Q: What is the target?

A: It is a DUF86 domain-containing protein from Flavobacterium, possibly just one domain of it.

Q: The target sequence is: MRQFSSIQTKITAKNIHFYAAIGLTSVRFAELESLIFHIIEKLINSDDKIISSTLIEKNSLESNLNLLLKINRSRQYKEEKLYKIVTEIRPLKDKRNLFIHGVWSDVIVEANVEYMCCSNHKHIYKKLPDGREWRRYAGERFTLEELEEITIKINPILLDLLSILEELEEKDFH

The starting design, a 78-residue minibinder, is: GEAEERYKRELLHSFRTALAALRELGVDEPEAARVADSAERNLLAAGGPRLPVPDLQGFTIKARMMLPIYRRRARARQ

Predicted starting complex, target first:
């Protein structure tokens, strides 16, 4: 008699910490995007919050980072600090896109190292100087420690953005 | 080290300040007070001040993220 196996979609002792780290990282990216949204809203300081919020909601993170810097040229609010934060976020955007659009393998064990692969179905195209070569798939493997390191990089950025937003909420631009 | 412990104390202070603000807001937005109480219990159950820096950052971020949300909800009711 063959036992029906419980498999790959089940949370197990082996994969639970990986899925928790992936989930936490995704939550941190969403928080980062929300804080950027609200900081832009405060810098615009429109009397009609519905109109300004509707316009910002359509933008990608990259578009909102650019918008933040453009608006802040007029507001002159902590320009060096905001520019530094935006510069720190941009490399993380590529990881965010991989996490949002990528497909995760199960946990793989090789040479006593445990990891999960994340592959983006999008074609990554890169030409050599002579016009040859490209990559079909973007893919990256992550140990649990490497996944946790992404969250560690995001945390201080979130704390800085929170302090900025809290300060802007106190300013009351009338 | 001593610097790390000072930073942890600053994180915990920031966390507790956010919780106090949420509890005060709970006069007009009762869910804010309930969220603050739950957040404090969750921090203590997880290990409290002895947690590593990234975990303390995470608790502090979550508490501080909730404050503007409930402030906006309270203002919208007026």
């Amino acid at each position: 008699m063959r036992q029906f196996s419980s498999i790959q979609t089940k949370i197990t002792a082996k994969n639970i910490h990986f899925y928790a780290a992936i989930g936490l990282t995704s939550v941190r990216f969403a928080e980062l995007e929300s804080l950027i949204f609200h900081i832009i809203e405060k810098l615009i300081n429109s009397d009609d919050k519905i109109i300004s919020s509707t316009l910002i909601e359509k933008n990608s993170l990259e578009s909102n980072l650019n918008l933040l810097l453009k608006i802040n040229r007029s507001r002159q609010y902590k320009e060096e600090k905001l520019y530094k934060i935006v510069t720190e976020i941009r490399p993380l955007k590529d990881k965010r896109n991989l996490f949002i659009h990528g497909v995760w393998s199960d946990v793989i064990v090789e040479a006593n190292v445990e990891y999960m692969c994340c592959s983006n179905h999008k074609h990554i195209y890169k030409k050599l100087p002579d016009g040859r070569e490209w990559r079909r798939y973007a893919g990256e493997r992550f140990t649990l420690e490497e996944l946790e390191e992404i969250t560690i990089k995001i945390n201080p950025i979130l704390l800085d953005l929170l302090s900025i937003l809290e300060e802007l909420e106190e300013k009351d631009f009338h | 080290g001593e610097a790390e412990e000072r930073y942890k104390r600053e994180l915990l202070h920031s966390f507790r300040t956010a919780l106090a603000a949420l509890r005060e807001l709970g006069v007009d937005e009762p869910e804010a007070a309930r969220v603050a109480d739950s957040a404090e219990r969750n921090l203590l159950a997880a290990g409290g001040p002895r947690l590593p820096v990234p975990d303390l950052q995470g608790f502090t971020i979550k508490a501080r993220m909730m404050l503007p949300i409930y402030r906006r909800r309270a203002r919208a009711r007026q």

Where do they meet?

A: The binder's third helix lies against target helices, where Leu35, Leu158, Leu159 and Leu162 form a nonpolar patch bordered by polar and charged residues. The structures here are predictions, and every verdict on binding is calculated from them, not measured. Each trial mutates the binder and is compared with the parent sequence, the best design so far.

Q: Trial 1 is p.Pro52Ser, at a loop residue with no steady target contact. What happens?

A: The predicted effect is neutral, and the parent sequence stays. Serine makes no steady contact either, though binder Arg72 gains a salt bridge to target Glu41.

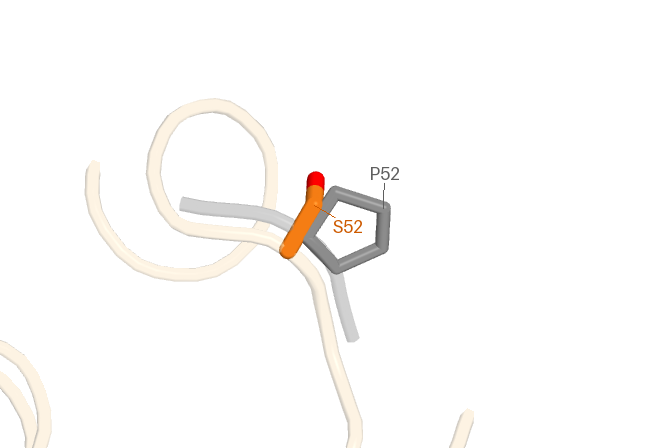
The p.Pro52Ser site has no target residue near enough to draw; close-ups show old side chains in gray, new ones in orange and target residues in blue. Dashes in these pictures mark polar contacts in a single prediction; some don't hold up in repeat predictions, and the text doesn't count them.

Q: Trial 2 is p.Met65Glu. The methionine rests against target Glu31, Leu35 and Leu162.

A: This is predicted to impair binding severely, and is dropped. The binder has no reliable placement, probably because a negative charge suits neither the leucines nor the target's glutamate.

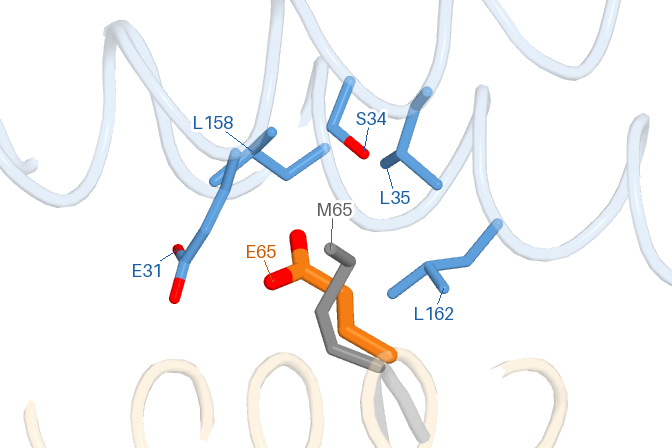
The p.Met65Glu variant is laid onto the earlier pose, near target Glu31, Leu35 and Leu162.

Q: Trial 3 combines p.Glu31Gly, p.Gln57Glu, p.Gly58Asp and p.Pro68Phe. Binder Glu31, in the second helix, has no steady contact. Gln57 hydrogen-bonds to target Asn155 and touches Leu159, while Gly58 and Pro68 graze target Arg28 and Glu169, respectively.

A: The set is favored by the calculation and becomes the parent sequence. Gly31 stays off the interface, and Glu57 keeps the glutamine's contacts. Asp58 forms a salt bridge with target Arg28, Phe68 lies against target His38 and Leu165, and binder Arg75 pairs with target Glu169. Added charge pairing and buried surface could both help, but no single mutation can be credited.

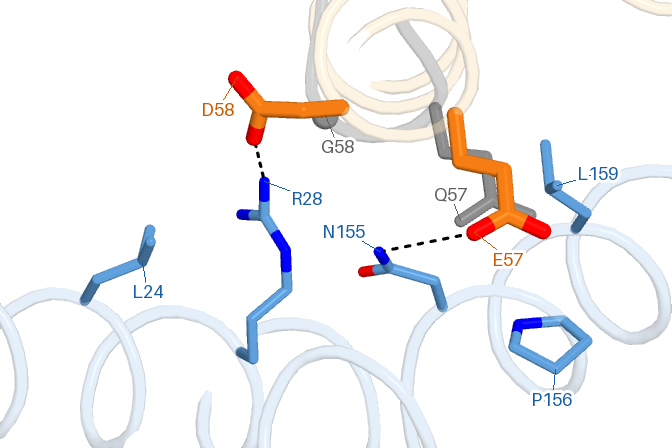
Mutations p.Gln57Glu and p.Gly58Asp are shown with target Arg28, Asn155 and Leu159.

Q: Trial 4 makes p.Pro54Arg, p.Asp58Asn, p.Arg64Ser and p.Arg72Tyr. On the target, Pro54 touches Ile152, Asp58 pairs with Arg28, Arg64 engages Leu162, Ser163 and Glu166, and Arg72 meets His38 and Glu41.

A: The variant is far inferior by the score and is discarded. Its position on the target is uncertain. Removing charged partners along the helix may be responsible, though the mutations cannot be separated.

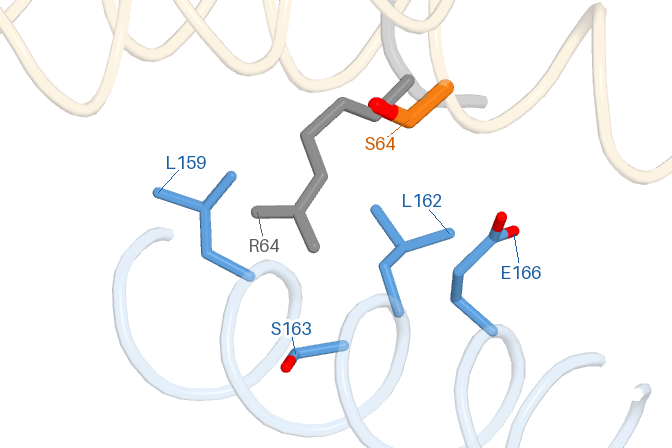
Mutation p.Arg64Ser appears beside target Leu162, Ser163 and Glu166.

Q: What about trial 5, with p.Glu57Phe, p.Ile61Met and p.Met65Tyr? Glu57 bonds to target Asn155, and Ile61 and Met65 cover the leucine patch.

A: It is predicted to bind much more weakly, so the parent sequence stands. No dependable arrangement emerges. Reshaping the central side chains may spoil their fit, and phenylalanine cannot supply the glutamate's hydrogen bond.

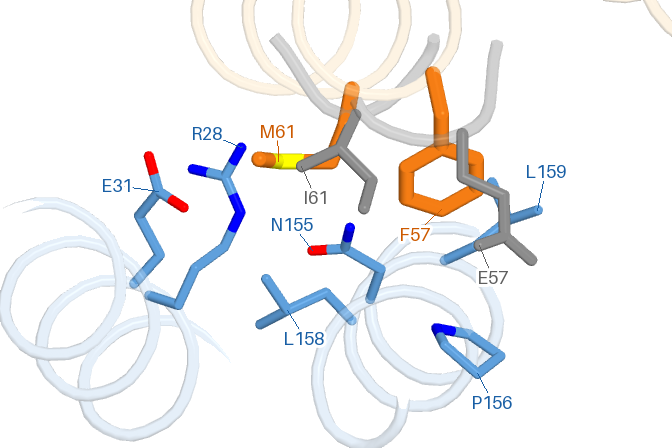
Mutations p.Ile61Met and p.Glu57Phe are drawn with target Asn155, Leu158 and Leu159.

Q: Trial 6 brings p.Glu57Asp, p.Phe68Tyr, p.Arg72Ala and p.Arg75Met. Besides Glu57 at target Asn155, this involves Phe68 against target His38 and Leu165, and the arginines paired with target Glu41 and Glu169.

A: The predicted effect is strongly negative, and none is kept. The model cannot place the binder with confidence. Losing positive charge opposite the target's glutamates is a plausible cause, as is shortening residue 57.

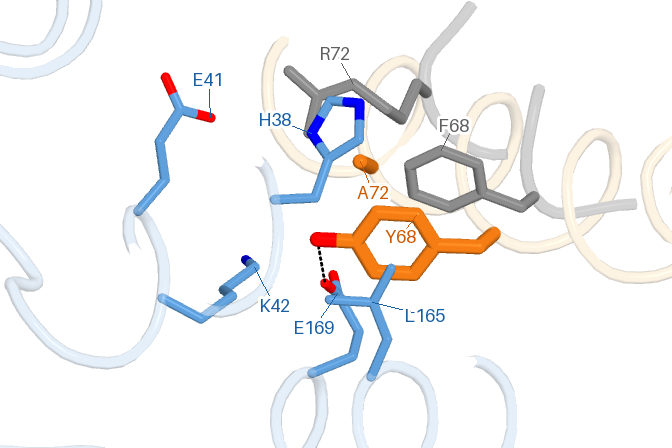
Mutations p.Phe68Tyr and p.Arg72Ala are shown near target His38, Glu41, Leu165 and Glu169.

Q: Trial 7 is p.Glu57Trp alone, replacing the residue that bonds to target Asn155 and touches Leu159.

A: Tryptophan is heavily disfavored by the calculation and is not retained. It lies against target Ile152, Asn155 and Pro156, without the hydrogen bond or the Leu159 contact. Binder Pro54 loses target Ile152, while Ile61 gains target Arg28, suggesting that the bulky ring shifts the helix.

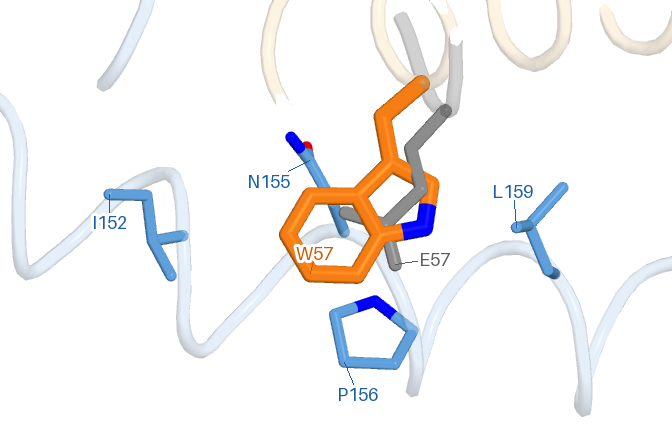
Mutation p.Glu57Trp is drawn with target Ile152, Asn155, Pro156 and Leu159.

Q: Trial 8 joins p.Pro54Met, p.Glu57Lys and p.Arg75Glu. The old residues meet target Ile152, Asn155 and Glu169, respectively.

A: Together they are predicted to impair binding greatly, and are set aside. The binding geometry becomes uncertain. Glu75 might repel target Glu169, and lysine cannot accept a hydrogen bond as glutamate can, but neither effect is isolated.

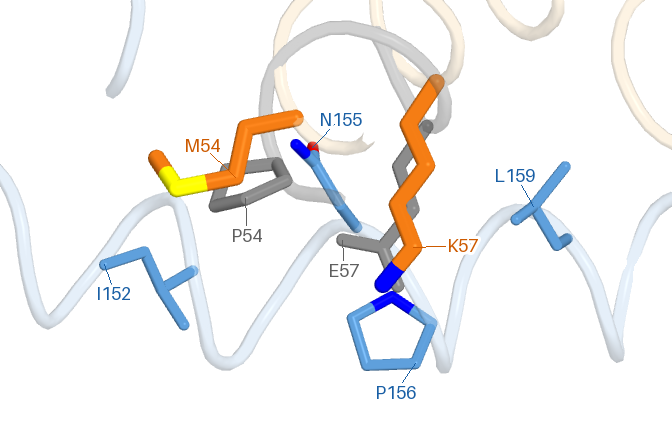
Mutations p.Glu57Lys and p.Pro54Met appear with target Ile152, Asn155 and Leu159.

Q: Trial 9 is p.Met65Leu, again at the residue facing target Glu31, Leu35 and Leu162.

A: Leucine is predicted to improve binding and enters the parent sequence. It touches the same residues, while binder Arg72 leaves target His38 and gains a salt bridge to Glu169. A less flexible nonpolar side chain may fill this spot more economically.

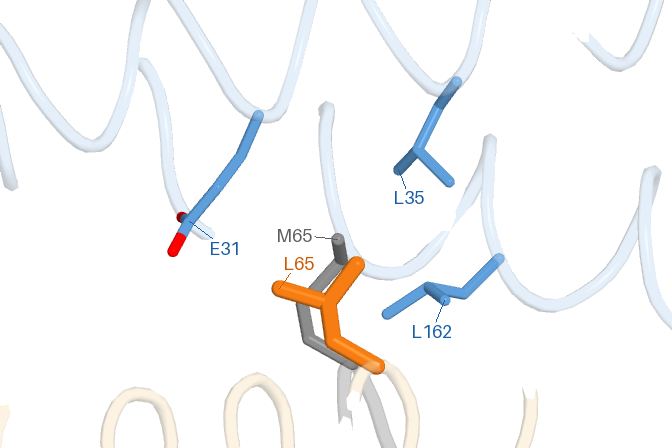
Mutation p.Met65Leu is shown against target Glu31, Leu35 and Leu162.

Q: Trial 10, p.Asp58Gly, replaces the salt-bridge partner of target Arg28.

A: This variant is inferior by the score, so aspartate stays. Glycine only brushes the arginine, binder Pro54 loses target Ile152, and Glu57 loses target Leu159. The missing bridge may matter, or glycine may loosen this end of the helix.

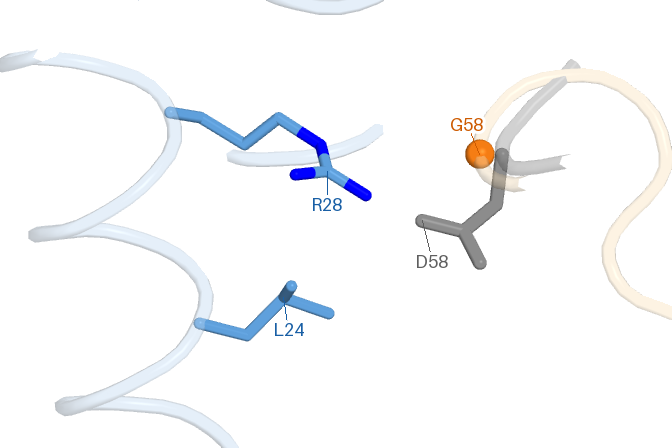
Mutation p.Asp58Gly is drawn near target Leu24 and Arg28.

Q: Trial 11 is p.Leu65Asn. The leucine sits against target Glu31, Leu35 and Leu162.

A: The design is predicted to bind far more weakly, and leucine remains. Asparagine hardly engages those residues. Although similar in size, it is polar, which supports the inference that this position needs a hydrophobic side chain.

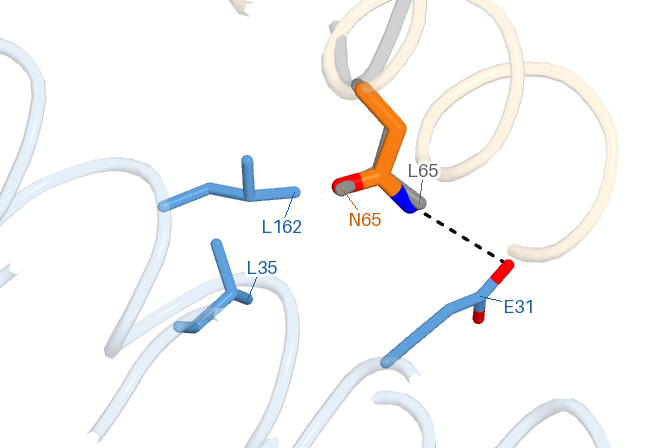
Mutation p.Leu65Asn appears with target Glu31, Leu35 and Leu162.

Q: Trial 12 is p.Asp58Ile, another substitution for the partner of target Arg28.

A: Predicted binding is essentially unchanged, and the parent sequence is retained. Isoleucine makes only glancing contact with target Arg28 and Asn155. The salt bridge therefore looks dispensable, and glycine's cost may have more to do with helix flexibility.

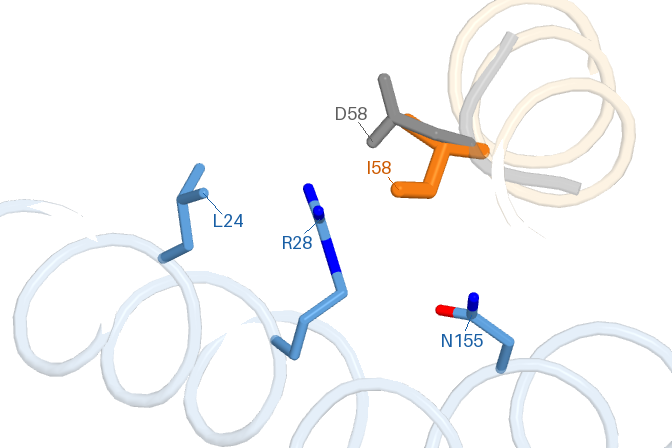
Mutation p.Asp58Ile is shown with target Leu24, Arg28 and Asn155.

Q: Trial 13 is p.Glu57His, at the residue that bonds to target Asn155 and touches Leu159.

A: The calculation strongly disfavors histidine, so glutamate stays. Histidine keeps the hydrogen bond but loses Leu159. The bond alone is apparently insufficient, and a slender, flexible side chain may fit better than a ring.

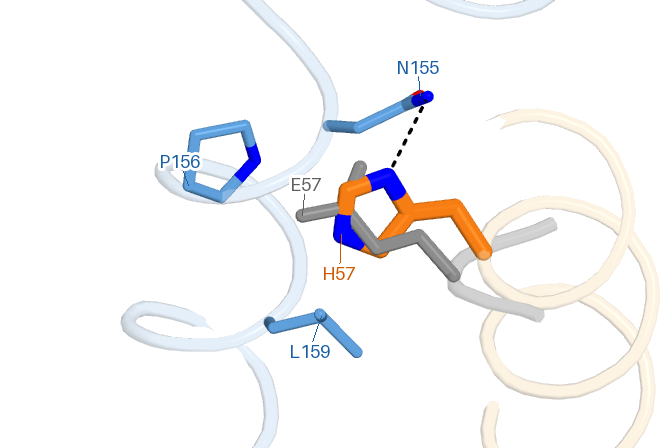
Mutation p.Glu57His is drawn beside target Asn155, Pro156 and Leu159.

Q: Trial 14 combines p.Leu11Tyr, p.Asp58Glu, p.Arg64Phe and p.Phe68His. On the target, Leu11 from the first helix touches Leu159, Asp58 pairs with Arg28, Arg64 engages Leu162, Ser163 and Glu166, and Phe68 contacts His38, Leu165 and Glu169.

A: The predicted effect is sharply negative, and the set is dropped. No trustworthy placement results. Phenylalanine cannot reproduce the polar bonds of Arg64, and histidine is less hydrophobic than Phe68, but any of the mutations could contribute.

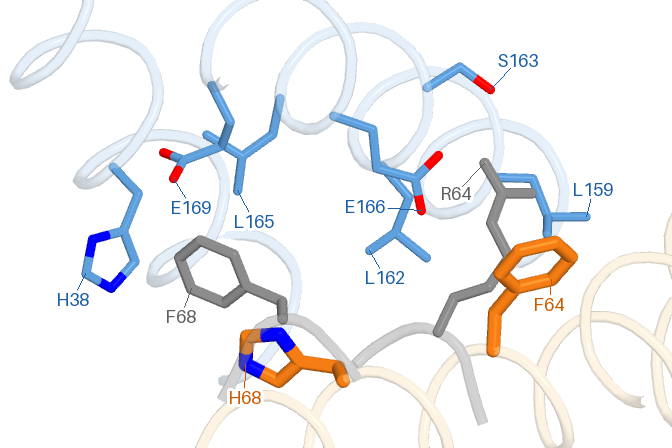
Mutations p.Arg64Phe and p.Phe68His are shown with the variant laid onto the earlier pose, near target His38, Ser163, Leu165 and Glu166.

Q: Trial 15 makes p.Ser38Arg, p.Asp58Gly and p.Thr60Val. Binder Ser38, in the second helix, has no steady contact, Asp58 pairs with target Arg28, and Thr60 touches target Leu159.

A: The combination is superior by the score and becomes the parent sequence. Binder Arg38 makes no steady contact, Gly58 just grazes target Arg28, Val60 rests on target Leu159, and the Pro54 backbone gains a hydrogen bond to target Asn155. Since p.Asp58Gly alone is disfavored, the other mutations presumably compensate. Valine's methyl group in place of a hydroxyl may suit the leucine, but its contribution is not isolated.

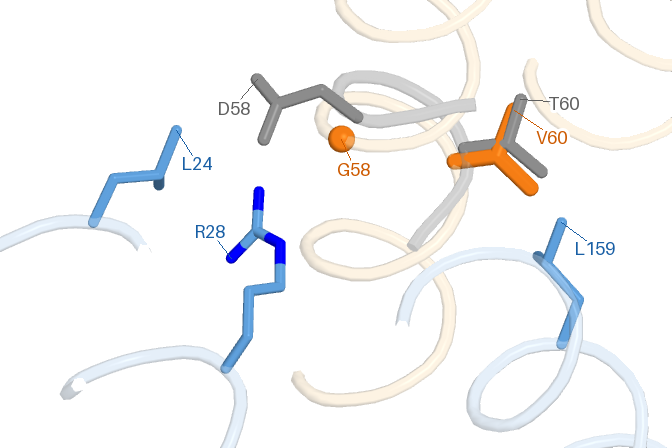
Mutations p.Asp58Gly and p.Thr60Val appear with target Leu24, Arg28 and Leu159.

Q: Which design is best overall?

A: The trial 15 design, which is predicted to bind much more tightly than the start. It carries p.Glu31Gly, p.Ser38Arg, p.Gln57Glu, p.Thr60Val, p.Met65Leu and p.Pro68Phe, with position 58 back at glycine.

Its sequence is: GEAEERYKRELLHSFRTALAALRELGVDEPGAARVADRAERNLLAAGGPRLPVPDLEGFVIKARLMLFIYRRRARARQ

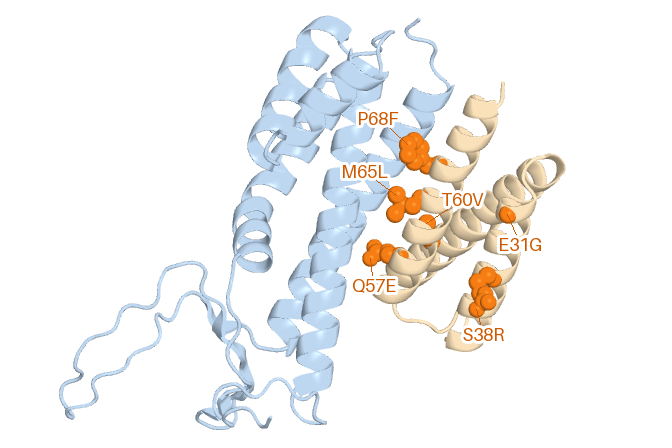
The final complex shows the target in pale blue, the binder in pale orange, and side chains that differ from the start as orange spheres.

Q: What does this target want from a binder?

A: The predictions favor a helix with a nonpolar center: Val60, Ile61 and Leu65 over the target's leucine patch, and Phe68 against target His38 and Leu165. Position 65 has the clearest evidence, preferring leucine to methionine and faring badly with glutamate or asparagine.

At one end, Pro54 meets target Ile152, and position 57 suits glutamate or glutamine, which reach both target Asn155 and Leu159. Tryptophan and histidine are best avoided there. Position 58 needs no salt bridge, although glycine on its own carries a predicted cost.

Toward the other end, binder Arg64 pairs with target Glu166, Arg72 with Glu41 and Glu169, and Arg75 with Glu169. The predictions favor keeping these positive charges, with the caveat that they are only ever replaced alongside other mutations.